The target was aspartate kinase from Eubacteriales, the enzyme that phosphorylates aspartate, and the sequence used may represent a single domain. Its binding site combined a helix face, an adjacent strand available for backbone pairing, and a rim of charged residues.

Target sequence: MGANTVISTVDNITLVTLVGFPAQVDSIATILKSIAEYNINIDMISMAPTHGAFTGLSFTISDNDLVEVLAFTTKLKKETNVNVIVSSVNHKISVYDPAMKNTPGIAAKVFDAIAGTKADLRLITTSEVEISLLVTEADFDTVLSAIQNAVL

Starting minibinder, 90 residues: RHIELPRPLRNDEEVFIVRMRDRVEGVPDLLAILIVPPPANGPPDPDENIQAEIWVVELDDDGNPTDEPVKYIIRADRGAVPRLLRIFAQ

All structures and binding outcomes here were computed predictions, with no experimental measurements behind them.

In the starting model, the binder's fourth strand paired with the backbone of target Val86 and Ser88 and set binder Tyr72 against the target helix. The binder's helix covered target Leu66 and Val89, while salt bridges reached target Glu68, Lys78 and Glu137. Each variant was built on the current lead, initially this starting design, and compared with it.

R83K was flagged as a possible neutral change for predicted affinity. Arg83, in the binder's helix, had rested on target Val89 and formed a salt bridge with target Glu137. Lysine kept the packing and the positive charge but lost the bridge, suggesting that this particular pairing was dispensable. The replacement was not kept.

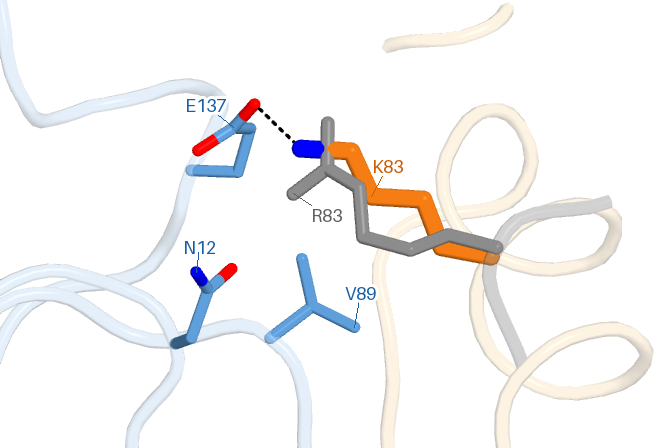
R83K near target Asn12, Val89 and Glu137, with the old side chain gray, the new one orange and target residues blue. Only one of the repeated predictions is pictured each time, with dashes for its possible hydrogen bonds; only those that persist from model to model count as bonds in the text.

For R83L with A89L, the predicted call was worse, and both were dropped. Binder Leu83 still touched target Val89 but could not pair with target Glu137, while binder position 89, also helical, had no steady contact before or after. Since lysine had been tolerated, losing the positive charge at 83 may have mattered, although neither replacement was tested alone.

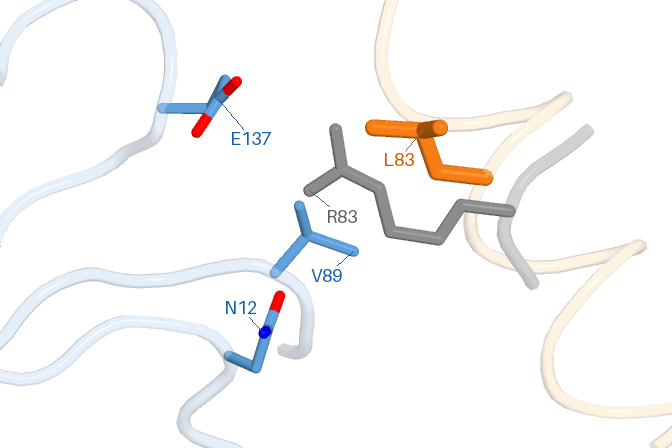
R83L near target Asn12, Val89 and Glu137.

With I87V built in, the binder was predicted to be an essentially unchanged partner. Ile87 in its helix had leaned on target Asp63, whereas the shorter valine only grazed that residue and its neighbors. Close packing there apparently contributed little, and the current lead stayed.

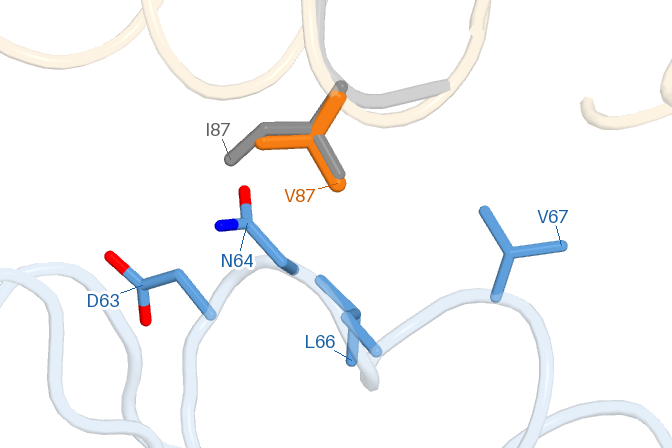
I87V beside target Asp63, Asn64, Leu66 and Val67.

R75N was flagged as likely to leave modelled affinity where it was. In the binder's fourth strand, asparagine preserved the backbone hydrogen bonds to target Val86 and Ser88 and the contact with target Ser87. It also removed a positive charge near target Arg122, without evident benefit. This position seemed to work mainly through its backbone, and arginine remained.

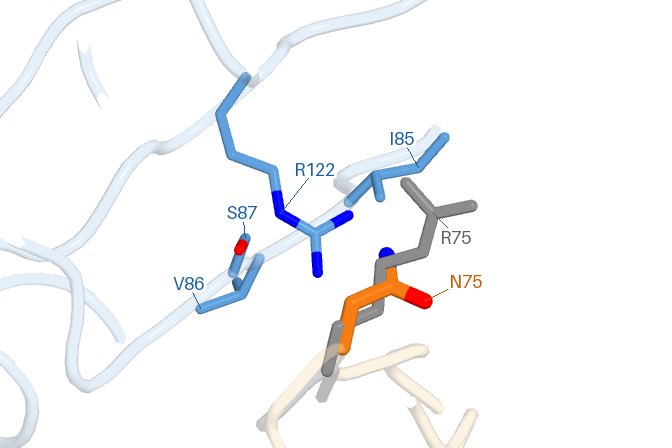
R75N beside target Ile85, Val86, Ser87 and Arg122.

For Q51T, the computed call was no real difference. Neither glutamine nor threonine at this position in the binder's third strand touched the target steadily. Threonine generally suits strands, but that brought no visible advantage, and it was not adopted.

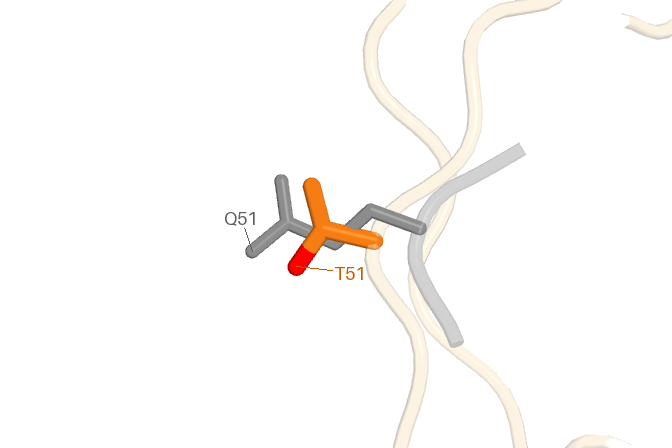
Q51T, with no target residue close enough to draw.

Given R21Y, the binder was expected to hold the target about as well as before. This binder loop position made no lasting contact as either arginine or tyrosine, which probably explained why trading a charge for an aromatic ring mattered so little. Arginine was retained.

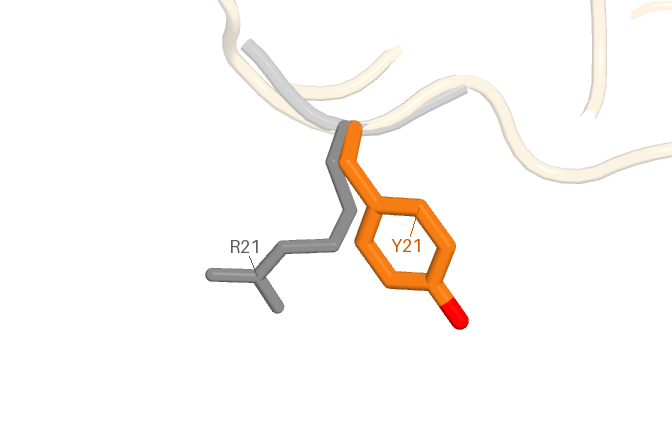
R21Y, with no target residue near enough to show.

The flag on L30W was little or no change in predicted affinity. Leu30, in the binder's second strand, had sat against target Ala71, and the larger tryptophan also reached target Thr74. Meanwhile, binder Arg23 lost its hydrogen bond to target Asn64 and its salt bridge to target Glu68. Gains and losses may have cancelled, and the variant was set aside.

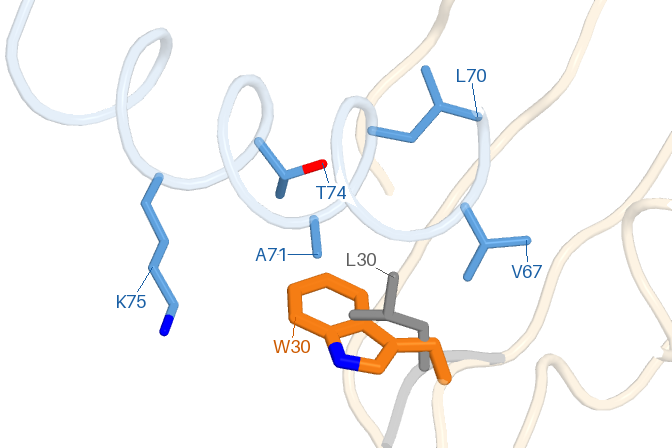
L30W among target Val67, Leu70, Ala71, Thr74 and Lys75.

For D77R with R83L, the prediction came out worse. Asp77, in the binder's fourth strand, had hydrogen-bonded to the backbone of target Glu137 and Ala138, and binder Arg83 had paired with that same glutamate. The variant could not be placed reliably on the target, so no new contacts were available to explain the result. Both replacements were discarded.

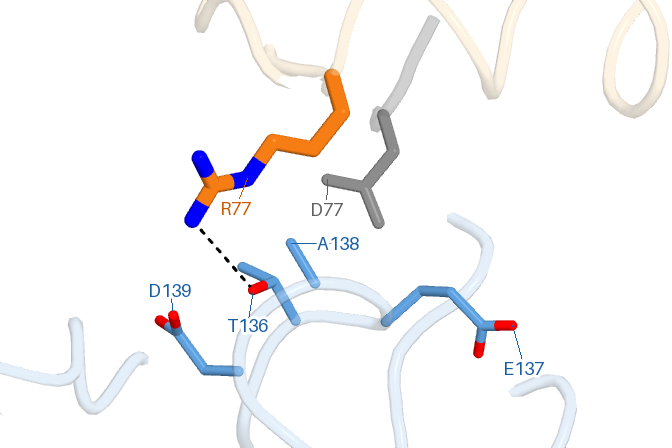
D77R near target Thr136, Glu137, Ala138 and Asp139.

Carrying A80V, the binder was modelled as neither a tighter nor a looser partner. Ala80 in its helix had touched target Val89, and valine extended that contact to target Glu137. However, binder Arg75 lost its contacts with target Ser87 and Ser88, so the added bulk may merely have redistributed the packing. Valine was not carried forward.

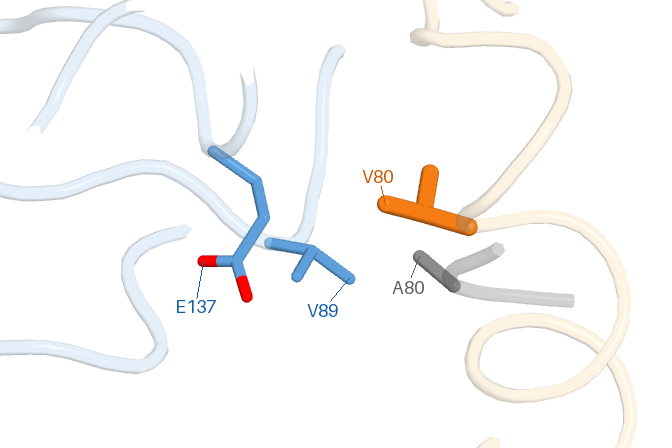
A80V beside target Val89 and Glu137.

D77G with F88S was flagged for a predicted loss of affinity. Glycine gave up the fourth strand's hydrogen bonds to target Glu137 and Ala138, while serine in the binder's helix scarcely reached target Leu66, which phenylalanine had covered. Lost polar contacts, a more flexible strand or reduced hydrophobic burial could each have contributed. The pair was rejected with its effects unseparated.

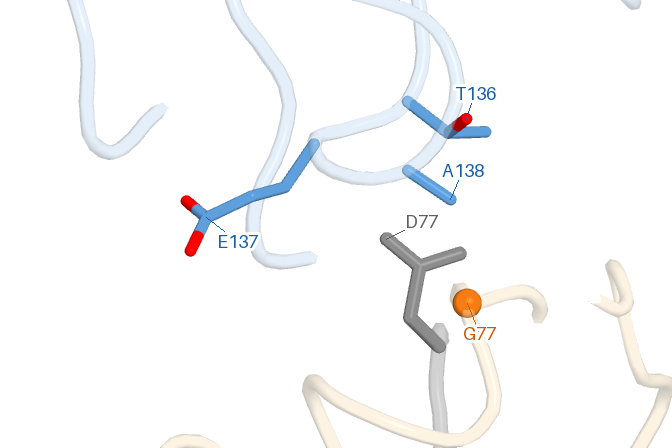
D77G near target Thr136, Glu137 and Ala138.

For I73L, the call was no appreciable difference in predicted binding. Both residues made the same backbone hydrogen bond from the binder's fourth strand to target Val86, an interaction that a similar side chain would be unlikely to disturb. The starting design remained the current lead.

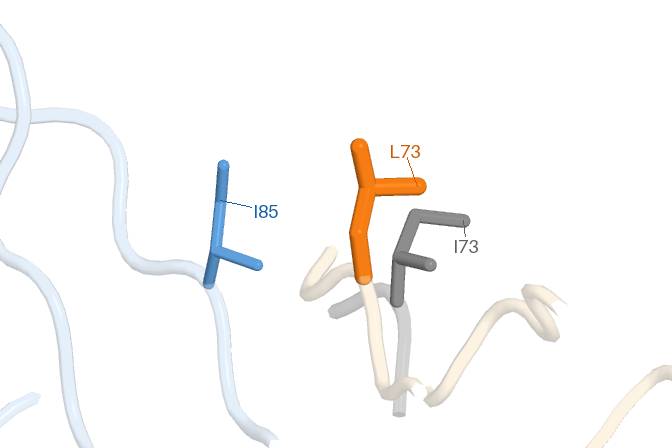
I73L beside target Ile85.

With A80N built in, the binder became a tighter predicted partner and the new current lead. Asparagine lay against target Val89, as alanine had. Elsewhere, binder Met20 reached target Leu70, binder Arg23 paired with target Asp65, and binder Ile73 met target Ile85, although binder Leu84 left target Val89. A polar amide may have suited this edge of the site better than valine, but the same contact changes had appeared in unimproved variants and did not explain the gain.

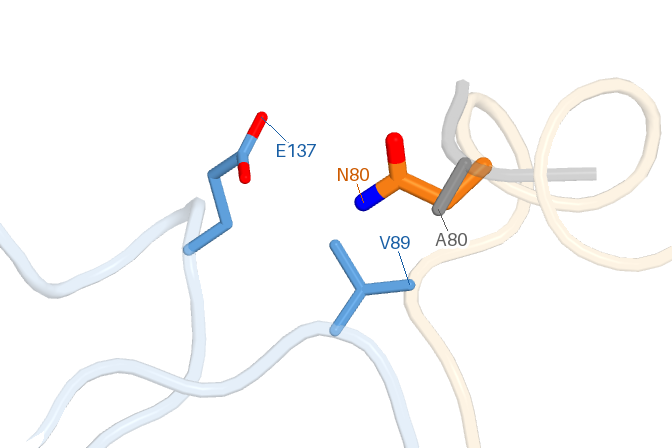
A80N beside target Val89 and Glu137.

I74M was flagged for a predicted affinity gain and joined A80N in the current lead. Both side chains rested on target Val86, but the binder's fourth strand adjusted around them. Its Ile73 gained a backbone hydrogen bond to target Val84, and its Arg75 exchanged a backbone bond with target Ser88 for one to target Ser87. Flexible, unbranched methionine may have let the strands settle together more comfortably.

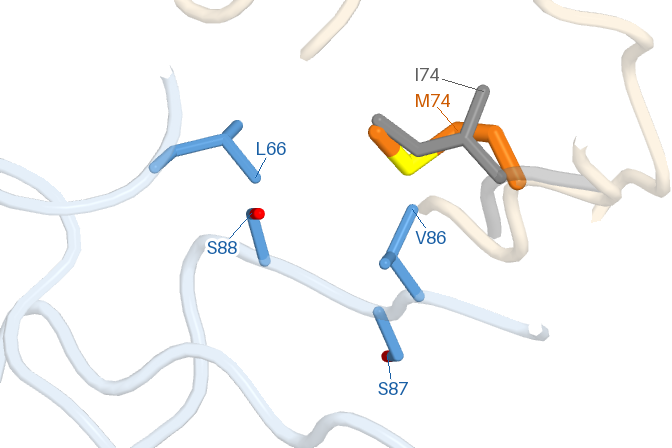
I74M among target Leu66, Val86, Ser87 and Ser88.

For M74E with D77P, the modelled call was about the same. In the binder's fourth strand, Glu74 kept the contact with target Val86 and added hydrogen bonds to target Ser88. Binder Pro77 touched target Thr136 in place of aspartate's hold on target Ala138, and binder Phe88 lost contact with target Leu66. The new polar bonds may have offset these losses. Neither replacement was kept.

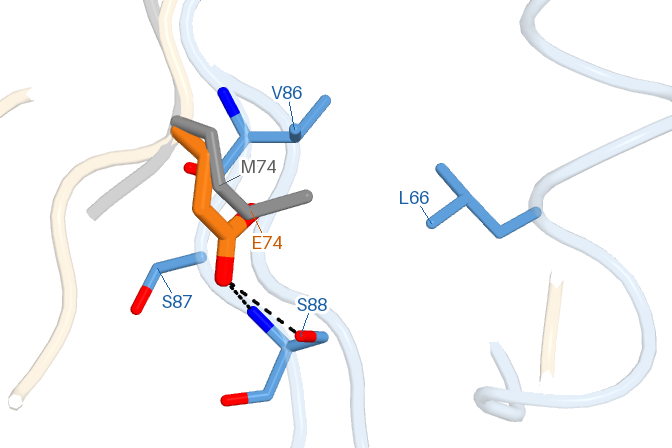
M74E among target Leu66, Val86, Ser87 and Ser88.

With D22P and Y72F together, the binder was predicted to be a far tighter partner, and both were carried forward. Binder Asp22 had placed a negative loop residue near target Glu68. Proline removed that charge and settled against target Val67 and Ala71, perhaps also stiffening the loop. In the fourth strand, binder Phe72 gave up tyrosine's hydrogen bonds to the target helix, kept its packing against target Leu70, Thr73, Lys77 and Val84, and added packing against target Thr74. A buried hydroxyl must shed water, so its hydrogen bonds may not have repaid that cost. Either replacement, or both, could have produced the large gain.

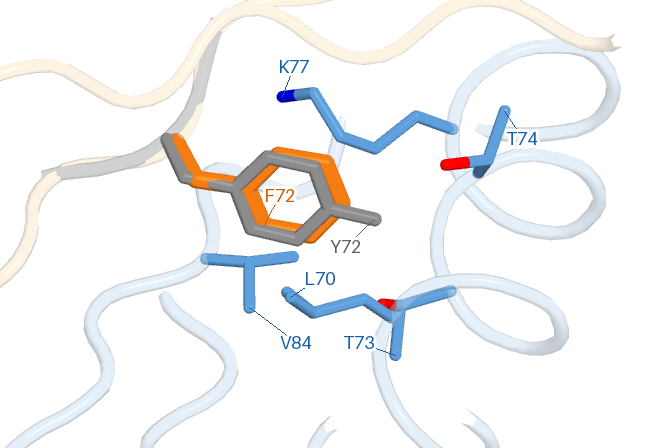
Y72F among target Leu70, Thr73, Thr74, Lys77 and Val84.

The best design overall carried D22P, Y72F, I74M and A80N. Its interface was modelled with confidence, and its predicted binding was far better than that of the start.

Final sequence: RHIELPRPLRNDEEVFIVRMRPRVEGVPDLLAILIVPPPANGPPDPDENIQAEIWVVELDDDGNPTDEPVKFIMRADRGNVPRLLRIFAQ

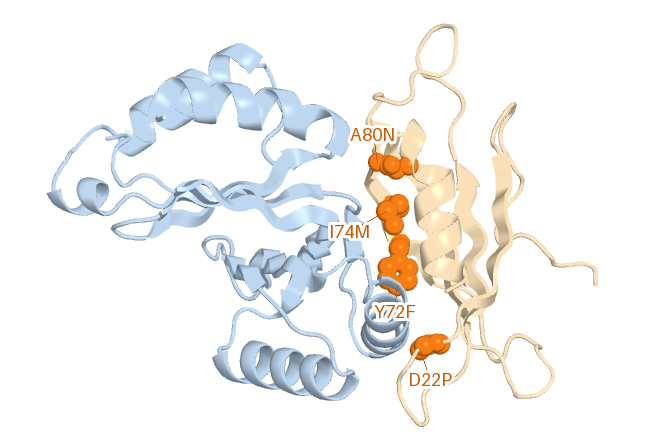
The final complex, with the target pale blue, the binder pale orange and side chains that differ from the start as orange spheres.

Taken together, the predictions favored a binder strand whose positions 73 and 75 paired with the backbone of target Val84, Val86 and Ser88, with some freedom in their side chains. Methionine was preferred to isoleucine at binder position 74, over target Val86, and asparagine to alanine or valine at binder position 80, beside target Val89. Against the target helix, the favored combination was nonpolar: phenylalanine at binder position 72 and proline at 22, with no acidic side chain there to face target Glu68.

The predictions also supported keeping a positive residue at binder position 83 near target Glu137, a large hydrophobic residue at 88 over target Leu66, and aspartate at 77 near target Ala138, although proline there was tolerated alongside M74E. That evidence was less direct, because every predicted loss came from paired replacements. The combinations to avoid were those that removed the charge at binder position 83 or cut back positions 77 and 88 together, while extra hydrophobic bulk at 30 or 80 and lone replacements outside the interface offered no predicted benefit.